Mutations in a minibinder for an NR LBD domain-containing protein of Meloidogyne enterolobii

Target sequence: MPAYGFKKNTLFLNDDKMIKWIEFTFTKSVAHFNRASLTKVEFALLIAIILSKSDAKDLTPEGKELLLNESIKYTKILLRYSQQRLGLIEGAQRLDECFRLINRSIEMNIL

Starting binder sequence: SDEEEEEELEDTDDIFDRIEDLLRNSRFDPDDPDDLERLFEIIDEVIDEVIEEEEEEEEEEEEEEEE

This is the structural model for those sequences.
């Protein structure tokens, strides 16, 4: 049982919805992200995009608009970063790969 | 190395720790747009730091090679 060492509850001592939300997202998505050989920058941006795609049904229209705008912002940053690293075409292909990882993570959270 | 943790993502752990440190002293309600905005401001800080760290490493290496 290799998971006991990671259960350090000290990271999530409070019953804050935010911390639980981040922990759930990270725990379910980490294995898929490992297979893509993501850079640290890519991980941070994918996390931001996944969080901005939260399907919280209690959000106000203002909150939904905020999430949409953040998703667009981080997507543009990820595209620029990928194209600066890999070139125009391969960077766009990398973005597509990253979005497929995001879509799988969202589908797993819905199901 | 007793678990052969090829899934270990030290970069992911580092980013997660930075976000948690910034959130540690905050109350957060994901249903509140102001709290969501604060979350993304924290995430923006982490992303900017990671990008700057990567650019600084590349810039320093190029300067040493040109000598």
């Amino acid at each position: 049982m290799p998971a006991y060492g990671f259960k350090k509850n000290t990271l999530f001592l409070n019953d804050d919805k935010m911390i639980k939300w981040i922990e759930f997202t990270f725990t379910k998505s980490v294995a898929h992200f490992n297979r893509a050989s993501l850079t640290k920058v890519e991980f941070a941006l994918l996390i931001a995009i996944i969080l901005s795609k939260s399907d919280a049904k209690d959000l106000t229209p203002e909150g939904k608009e905020l999430l949409l705008n953040e998703s667009i912002k981080y997507t543009k940053i990820l595209l620029r970063y990928s194209q600066q690293r890999l070139g125009l075409i391969e960077g766009a292909q990398r973005l597509d790969e990253c979005f497929r990882l995001i879509n799988r993570s969202i589908e797993m959270n819905i199901l | 190395s007793d678990e052969e943790e090829e899934e270990e993502l030290e970069d992911t752990d580092d980013i997660f720790d930075r976000i948690e440190d910034l959130l540690r002293n905050s109350r957060f309600d994901p249903d509140d747009p102001d709290d969501l905005e604060r979350l993304f401001e924290i995430i923006d800080e982490v992303i900017d730091e990671v990008i700057e760290e990567e650019e600084e490493e590349e810039e320093e290496e190029e300067e040493e090679e040109e000598e």

All structures and binding outcomes described here are computed, not measured.

1. The binder mutations Glu3→Lys, Ile15→Val and Ile47→Phe score far below the starting design. The variant has no reliably modelled placement on the target. Originally, Glu3 makes no lasting contact, Ile15 in the first helix meets target Lys40 and Ala44, and Ile47 in the second sits against target Ala44, Leu45 and Tyr74. A phenyl ring may crowd that last site, although the three changes cannot be separated. The starting sequence remains the working design.

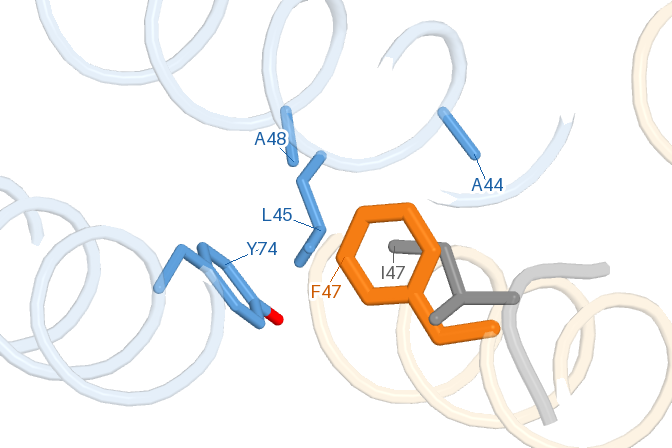
Ile47→Phe near target Ala44, Leu45, Ala48 and Tyr74, with the old side chain gray, the new one orange and target residues blue. These views use one predicted model apiece and draw its polar contacts as dashes; some don't hold up in repeat predictions, and the text doesn't count them.

2. With Phe16→Gln and Ile43→Leu, predicted binding is stronger. The binder shifts, and position 16 trades target Ile22 and Glu23 for Phe43 while keeping Phe26. In the second helix, Leu43 retains target Ala48 and also reaches Leu51. Binder Ile19 and Glu20 now meet target Phe26, and binder Phe28 meets target Trp21. The gain may come from this broader hydrophobic fit rather than either side chain alone. Both mutations enter the working design.

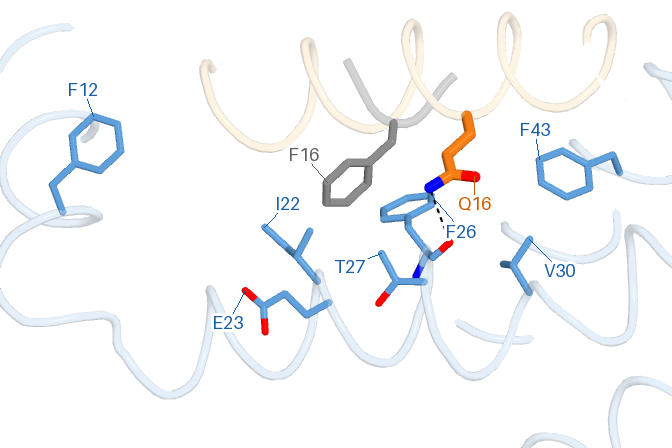
Phe16→Gln among target Ile22, Glu23, Phe26, Val30 and Phe43.

3. Leu9→Asp, Thr12→Ile and Ile15→Val, all in the first helix, score above the working design. Position 12 gives up a hydrogen bond to target Asn34 and lies against Lys40 as well as Phe43, plausibly a good setting for a nonpolar side chain. Val15 preserves the contacts with target Lys40, Phe43 and Ala44, so valine here is unlikely to explain design 1 by itself. Position 9 is free of the target before and after, while binder Glu57 gains a salt bridge to target Lys40. All three mutations are carried forward.

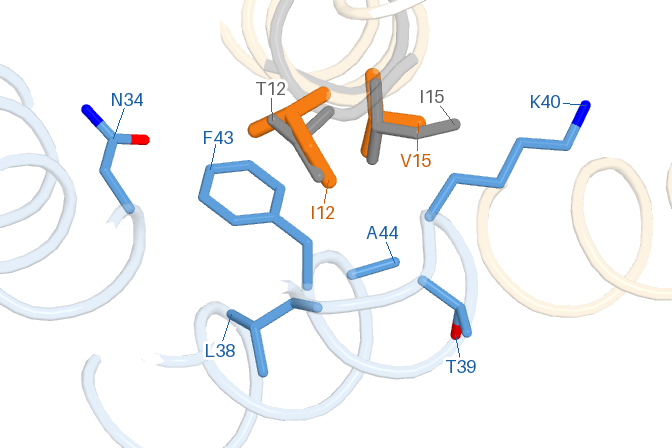
Thr12→Ile and Ile15→Val beside target Asn34, Lys40, Phe43 and Ala44.

4. Predicted binding is much weaker with Leu23→Pro and Leu36→Gln, and the pair is dropped. No dependable complex emerges. In the working design, Leu23 rests against target Ile22, and Leu36 against target Trp21, Leu59 and Leu67. Proline could disrupt the first helix, while glutamine would put a polar amide into a hydrophobic patch.

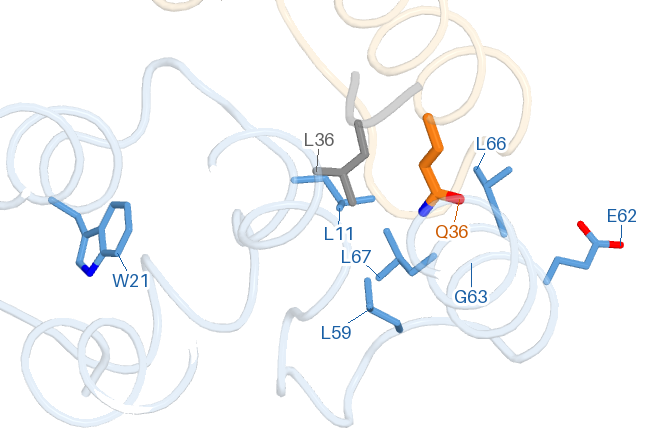
Leu36→Gln near target Trp21, Leu59 and Leu67.

5. Val50→Trp with Glu54→Gln, in the second helix, scores far below the working design and is not kept. The binder's position becomes uncertain. Val50 normally fits against target Lys40 and Val41, where an indole may be too bulky. Glu54 contacts target Val41 and hydrogen-bonds to Tyr81; glutamine could also form such a bond, but lacks the charge.

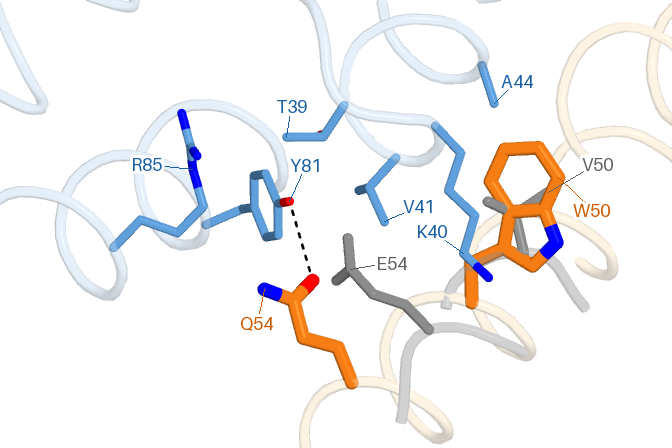
Val50→Trp and Glu54→Gln near target Lys40, Val41 and Tyr81.

6. Combining Pro30→Phe, Asp44→Ser and Val50→Ala makes predicted binding much weaker, leaving the working design unchanged. In the loop, Phe30 meets target Met18 instead of Lys17 and Trp21, and binder Asp31 loses its salt bridge to target Lys17. Ser44 replaces a salt bridge to target Lys73 with a hydrogen bond, and loses the hydrogen bond and packing with Tyr74. Ala50 still meets target Lys40 and Val41, with less nonpolar surface. The altered loop and smaller residue 50 are plausible contributors.

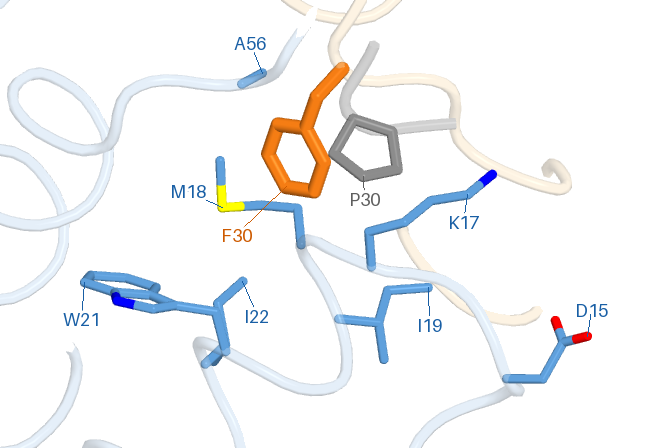
Pro30→Phe beside target Lys17, Met18 and Trp21.

7. The design carrying Gln16→Val, Phe28→Lys and Glu53→Met scores far below the working design and is set aside. Its binding mode cannot be assigned with confidence. The replaced residues span the interface: Gln16 against target Phe26 and Phe43, Phe28 against target Met18, and Glu53 in a salt bridge with target Lys40. Valine favors helices less than glutamine, lysine brings charge to a nonpolar contact, and methionine cannot form an ion pair; any could contribute.

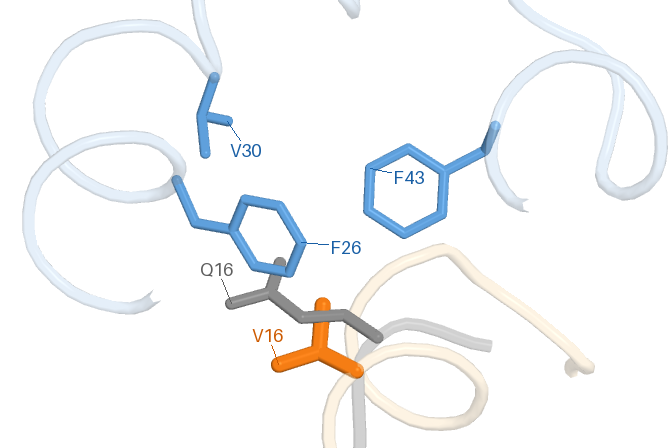
Gln16→Val near target Phe26, Val30 and Phe43.

8. For Leu36→Tyr, Leu39→Tyr and Ile51→Glu, predicted binding is much weaker, and none is retained. The binder moves on the target. Tyr36 keeps target Leu59 and Leu67 but loses Trp21, which position 39 still contacts. Glu51 stays next to target Val41, now presenting a carboxylate to a hydrophobic partner. That mismatch, or crowding by the tyrosines, may outweigh the relief of binder Asp31 leaving the like-charged target Asp58.

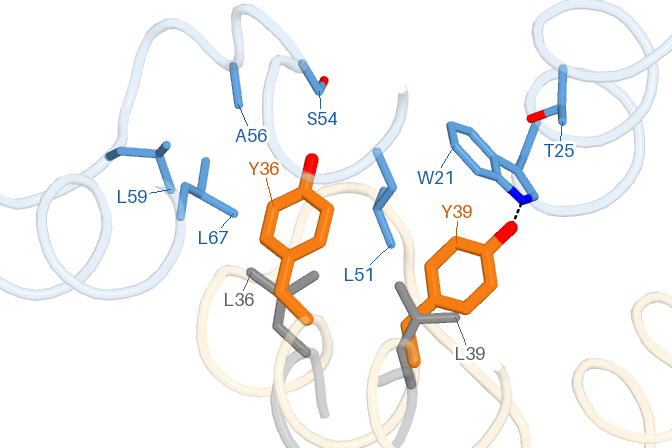
Leu36→Tyr and Leu39→Tyr near target Trp21, Leu59 and Leu67.

9. Asp13→Ala, Glu20→Pro and Glu41→Arg together score far below the working design, which stands. Positions 13 and 41 have no persistent target partner in either form. Pro20 loses the glutamate's contacts with target Ile22 and Phe26. As the binder repositions, its Ile12, Ile19 and Leu36 separate from target Lys40, Ile47 and Leu59, respectively. Proline lacks the backbone NH needed within a helix, so distortion of the first helix is a likely cause.

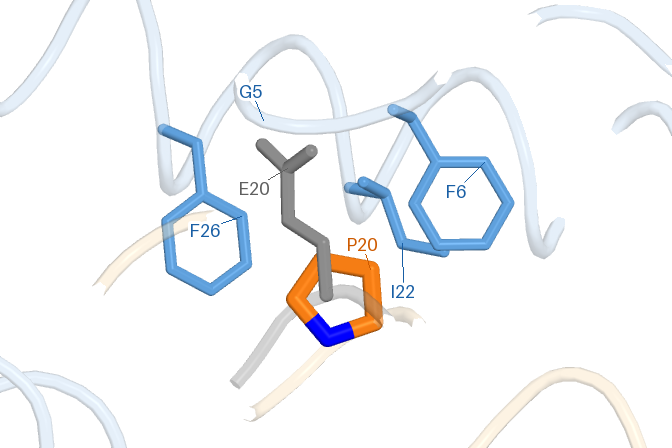
Glu20→Pro beside target Ile22 and Phe26.

10. Leu23→Gly, Phe40→Tyr and Ile47→Gly yield much weaker predicted binding and are discarded. The model finds no convincing arrangement of the two chains. The glycines remove the side chains that meet target Ile22 (from position 23) and Ala44, Leu45 and Tyr74 (from position 47), and may loosen both helices. Binder Phe40 ordinarily nestles among target Ser52, Leu67, Glu70 and Tyr74, where an added hydroxyl may not fit.

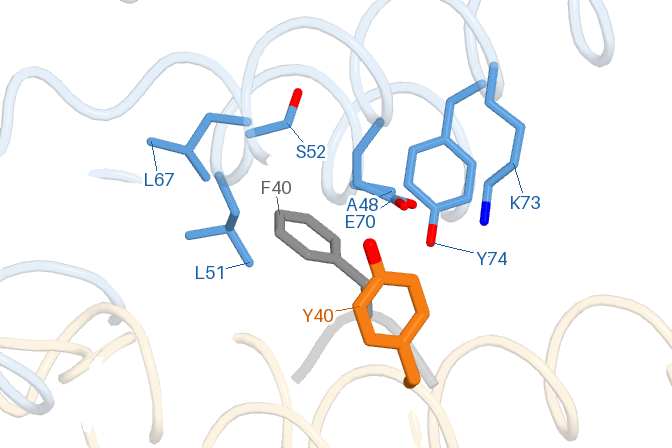
Phe40→Tyr, overlaid on the working design's pose, among target Ser52, Leu67, Glu70 and Tyr74.

11. The pair Gln16→Asn and Pro30→Ala scores below the working design and is not adopted. Asn16 keeps target Phe26 and Phe43, adds Val30 and hydrogen-bonds to the Phe26 backbone. Ala30, however, leaves target Lys17 and Trp21 and only grazes Thr10 and Leu11. In the shifted complex, binder Phe28 exchanges target Met18 for Phe12, binder Ile12 loses target Lys40, and the salt bridge from binder Asp31 to target Lys17 breaks. These losses appear to outweigh the gains at position 16.

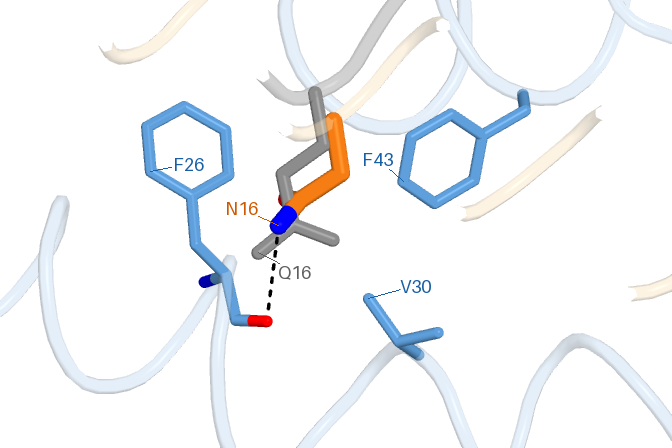
Gln16→Asn beside target Phe26, Val30 and Phe43.

12. Predicted binding is essentially unchanged by Asp11→Gly, Phe28→Leu and Asp44→Ser, so the working design stays as it is. Each new residue only brushes its old target partners: Lys40 for position 11, Met18 for 28, and Lys73 and Tyr74 for 44. Ser44 forfeits a salt bridge and a hydrogen bond but also removes a negative charge near target Glu70. Binder Asp29 gains a salt bridge to target Lys17, and binder Leu39 reaches target Met18, which may compensate. Asp44→Ser alone is therefore an unlikely explanation for design 6.

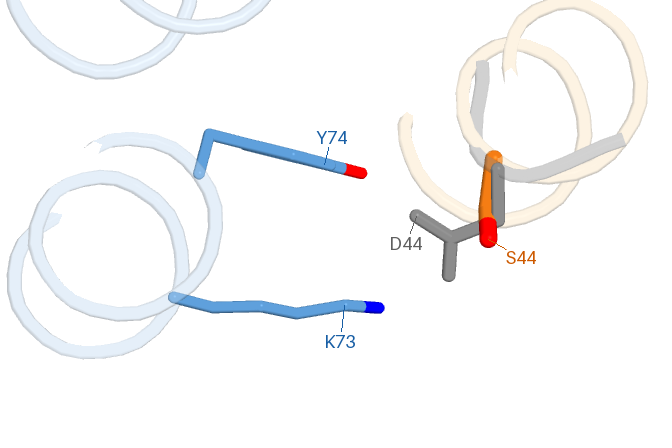
Asp44→Ser near target Lys73 and Tyr74.

13. Glu8→Arg, Asp9→Leu and Ile51→Met give stronger predicted binding. Whereas Glu8 has no steady partner, Arg8 lies along target Ser37 and Leu38 and hydrogen-bonds to the Leu38 backbone. Leu9, restored from the starting sequence, comes only lightly against target Asn34. The longer, flexible Met51 keeps target Val41 and extends to Ile77, and binder Asp29 forms a salt bridge with target Lys17. The added reach of both helices probably helps, though no mutation is isolated. This becomes the working design.

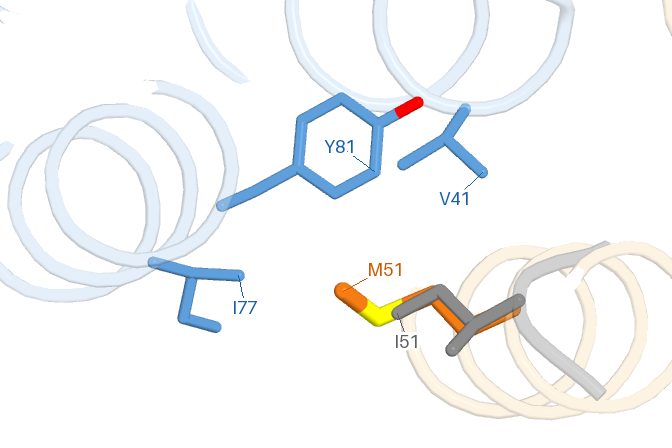
Ile51→Met near target Val41, Ile77 and Tyr81.

14. With Gln16→Leu, Pro33→Val and Val50→Ala, the design scores below the working design and is passed over. Leu16 holds target Phe26 but loses Phe43. At the start of the second helix, Val33 meets target Glu62 in place of proline's faint contacts with Thr60, Gly63 and Leu66. Ala50 keeps target Lys40 and Val41. The binder shifts: its Asp14 gains a salt bridge to target Lys40 as its Glu57 loses one, and its Ile12 and Glu20 part from target Leu38 and Phe26. Poorer seating of the first helix may account for the decline.

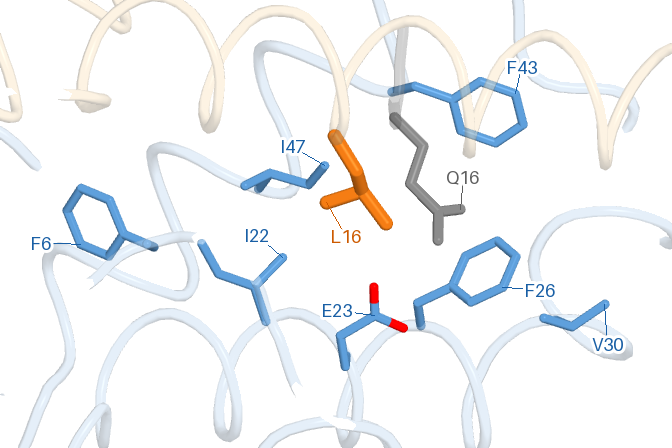
Gln16→Leu near target Ile22, Phe26, Val30 and Phe43.

15. Glu20→Val, Pro30→Leu and Pro33→Val score about level with the working design and are not carried forward. Val20 exchanges target Ile22 and Phe26 for Ile19, Leu30 exchanges target Lys17 and Trp21 for Phe12, and Val33 meets target Glu62 and Gly63. Binder Asp29 and Asp31 lose their salt bridges to target Lys17, while binder Leu23 and Arg24 pick up target Met18 and Ile19, respectively. New nonpolar contacts seem to offset the lost ion pairs, so Pro30 is not indispensable.

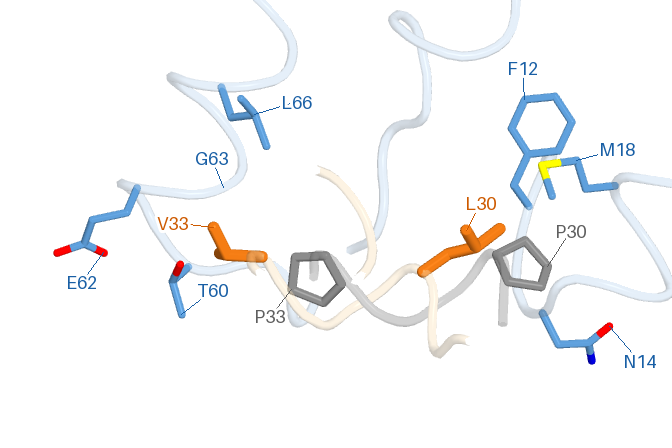
Pro30→Leu and Pro33→Val near target Phe12, Met18, Glu62 and Gly63.

16. Asp11→Thr, Arg27→Met and Glu57→Asp result in weaker predicted binding and are not kept. Thr11 makes only marginal contact with target Lys40. In the loop, Met27 skims target Leu11, Asn14 and Met18 without the salt bridge to Asp15, and the shorter Asp57 no longer pairs with target Lys40. Binder Leu9 gains a backbone hydrogen bond to target Lys40, but binder Arg8 loses its hold on target Ser37 and Leu38 and approaches the like-charged Lys40. Poorer charge pairing is a reasonable explanation.

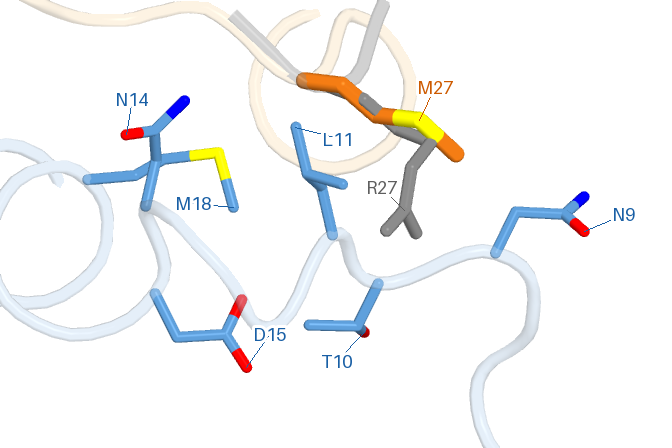
Arg27→Met near target Leu11, Asn14, Asp15 and Met18.

Design 13 is the best overall, scoring far above the start with a confidently modelled interface. Its net mutations are Glu8→Arg, Thr12→Ile, Ile15→Val, Phe16→Gln, Ile43→Leu and Ile51→Met.

Final binder sequence: SDEEEEERLEDIDDVQDRIEDLLRNSRFDPDDPDDLERLFEILDEVIDEVMEEEEEEEEEEEEEEEE

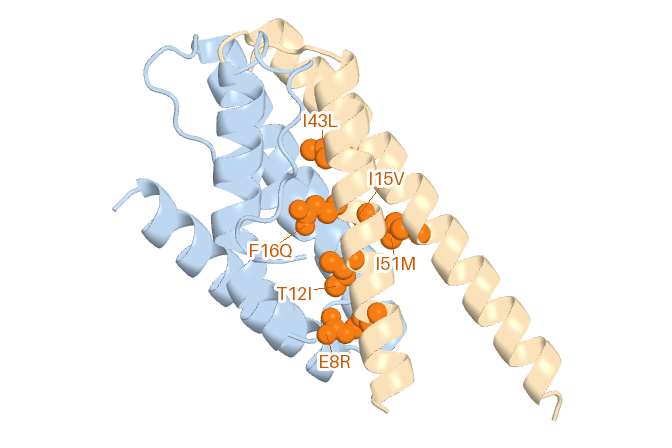
The final complex, with the target pale blue, the binder pale orange and side chains that differ from the start as orange spheres.

The predictions favor a binder with two intact helices presenting mainly nonpolar side chains. On the second helix, binder Leu36, Phe40, Leu43, Ile47, Val50 and Met51 cover a surface running from target Leu67 and Tyr74 through Leu51 and Ala48 to Val41 and Ile77. The favored pattern is phenylalanine at 40 and medium-sized aliphatic residues or methionine around it. On the first helix, the best design places aliphatic residues at 12 and 15 near target Phe43, glutamine at 16 against target Phe26 and Phe43, leucine at 23 against target Ile22, and arginine at 8 beside the target Leu38 backbone.

Charge pairing complements this surface: binder Glu53 and Glu57 with target Lys40, and binder Arg27 with target Asp15. Binder Glu54 adds a hydrogen bond to target Tyr81. The contacts of binder Asp29 and Asp31 with target Lys17, and of binder Asp44 with target Lys73, appear replaceable when others compensate.

The predictions disfavor designs with proline at 20 or 23, glycine at 23 and 47, larger aromatics at 36, 39, 40, 47 or 50, alanine at 50, or polar replacements at 36 and 51. Because every design changes several residues, these preferences are inferred from combinations rather than established for single mutations.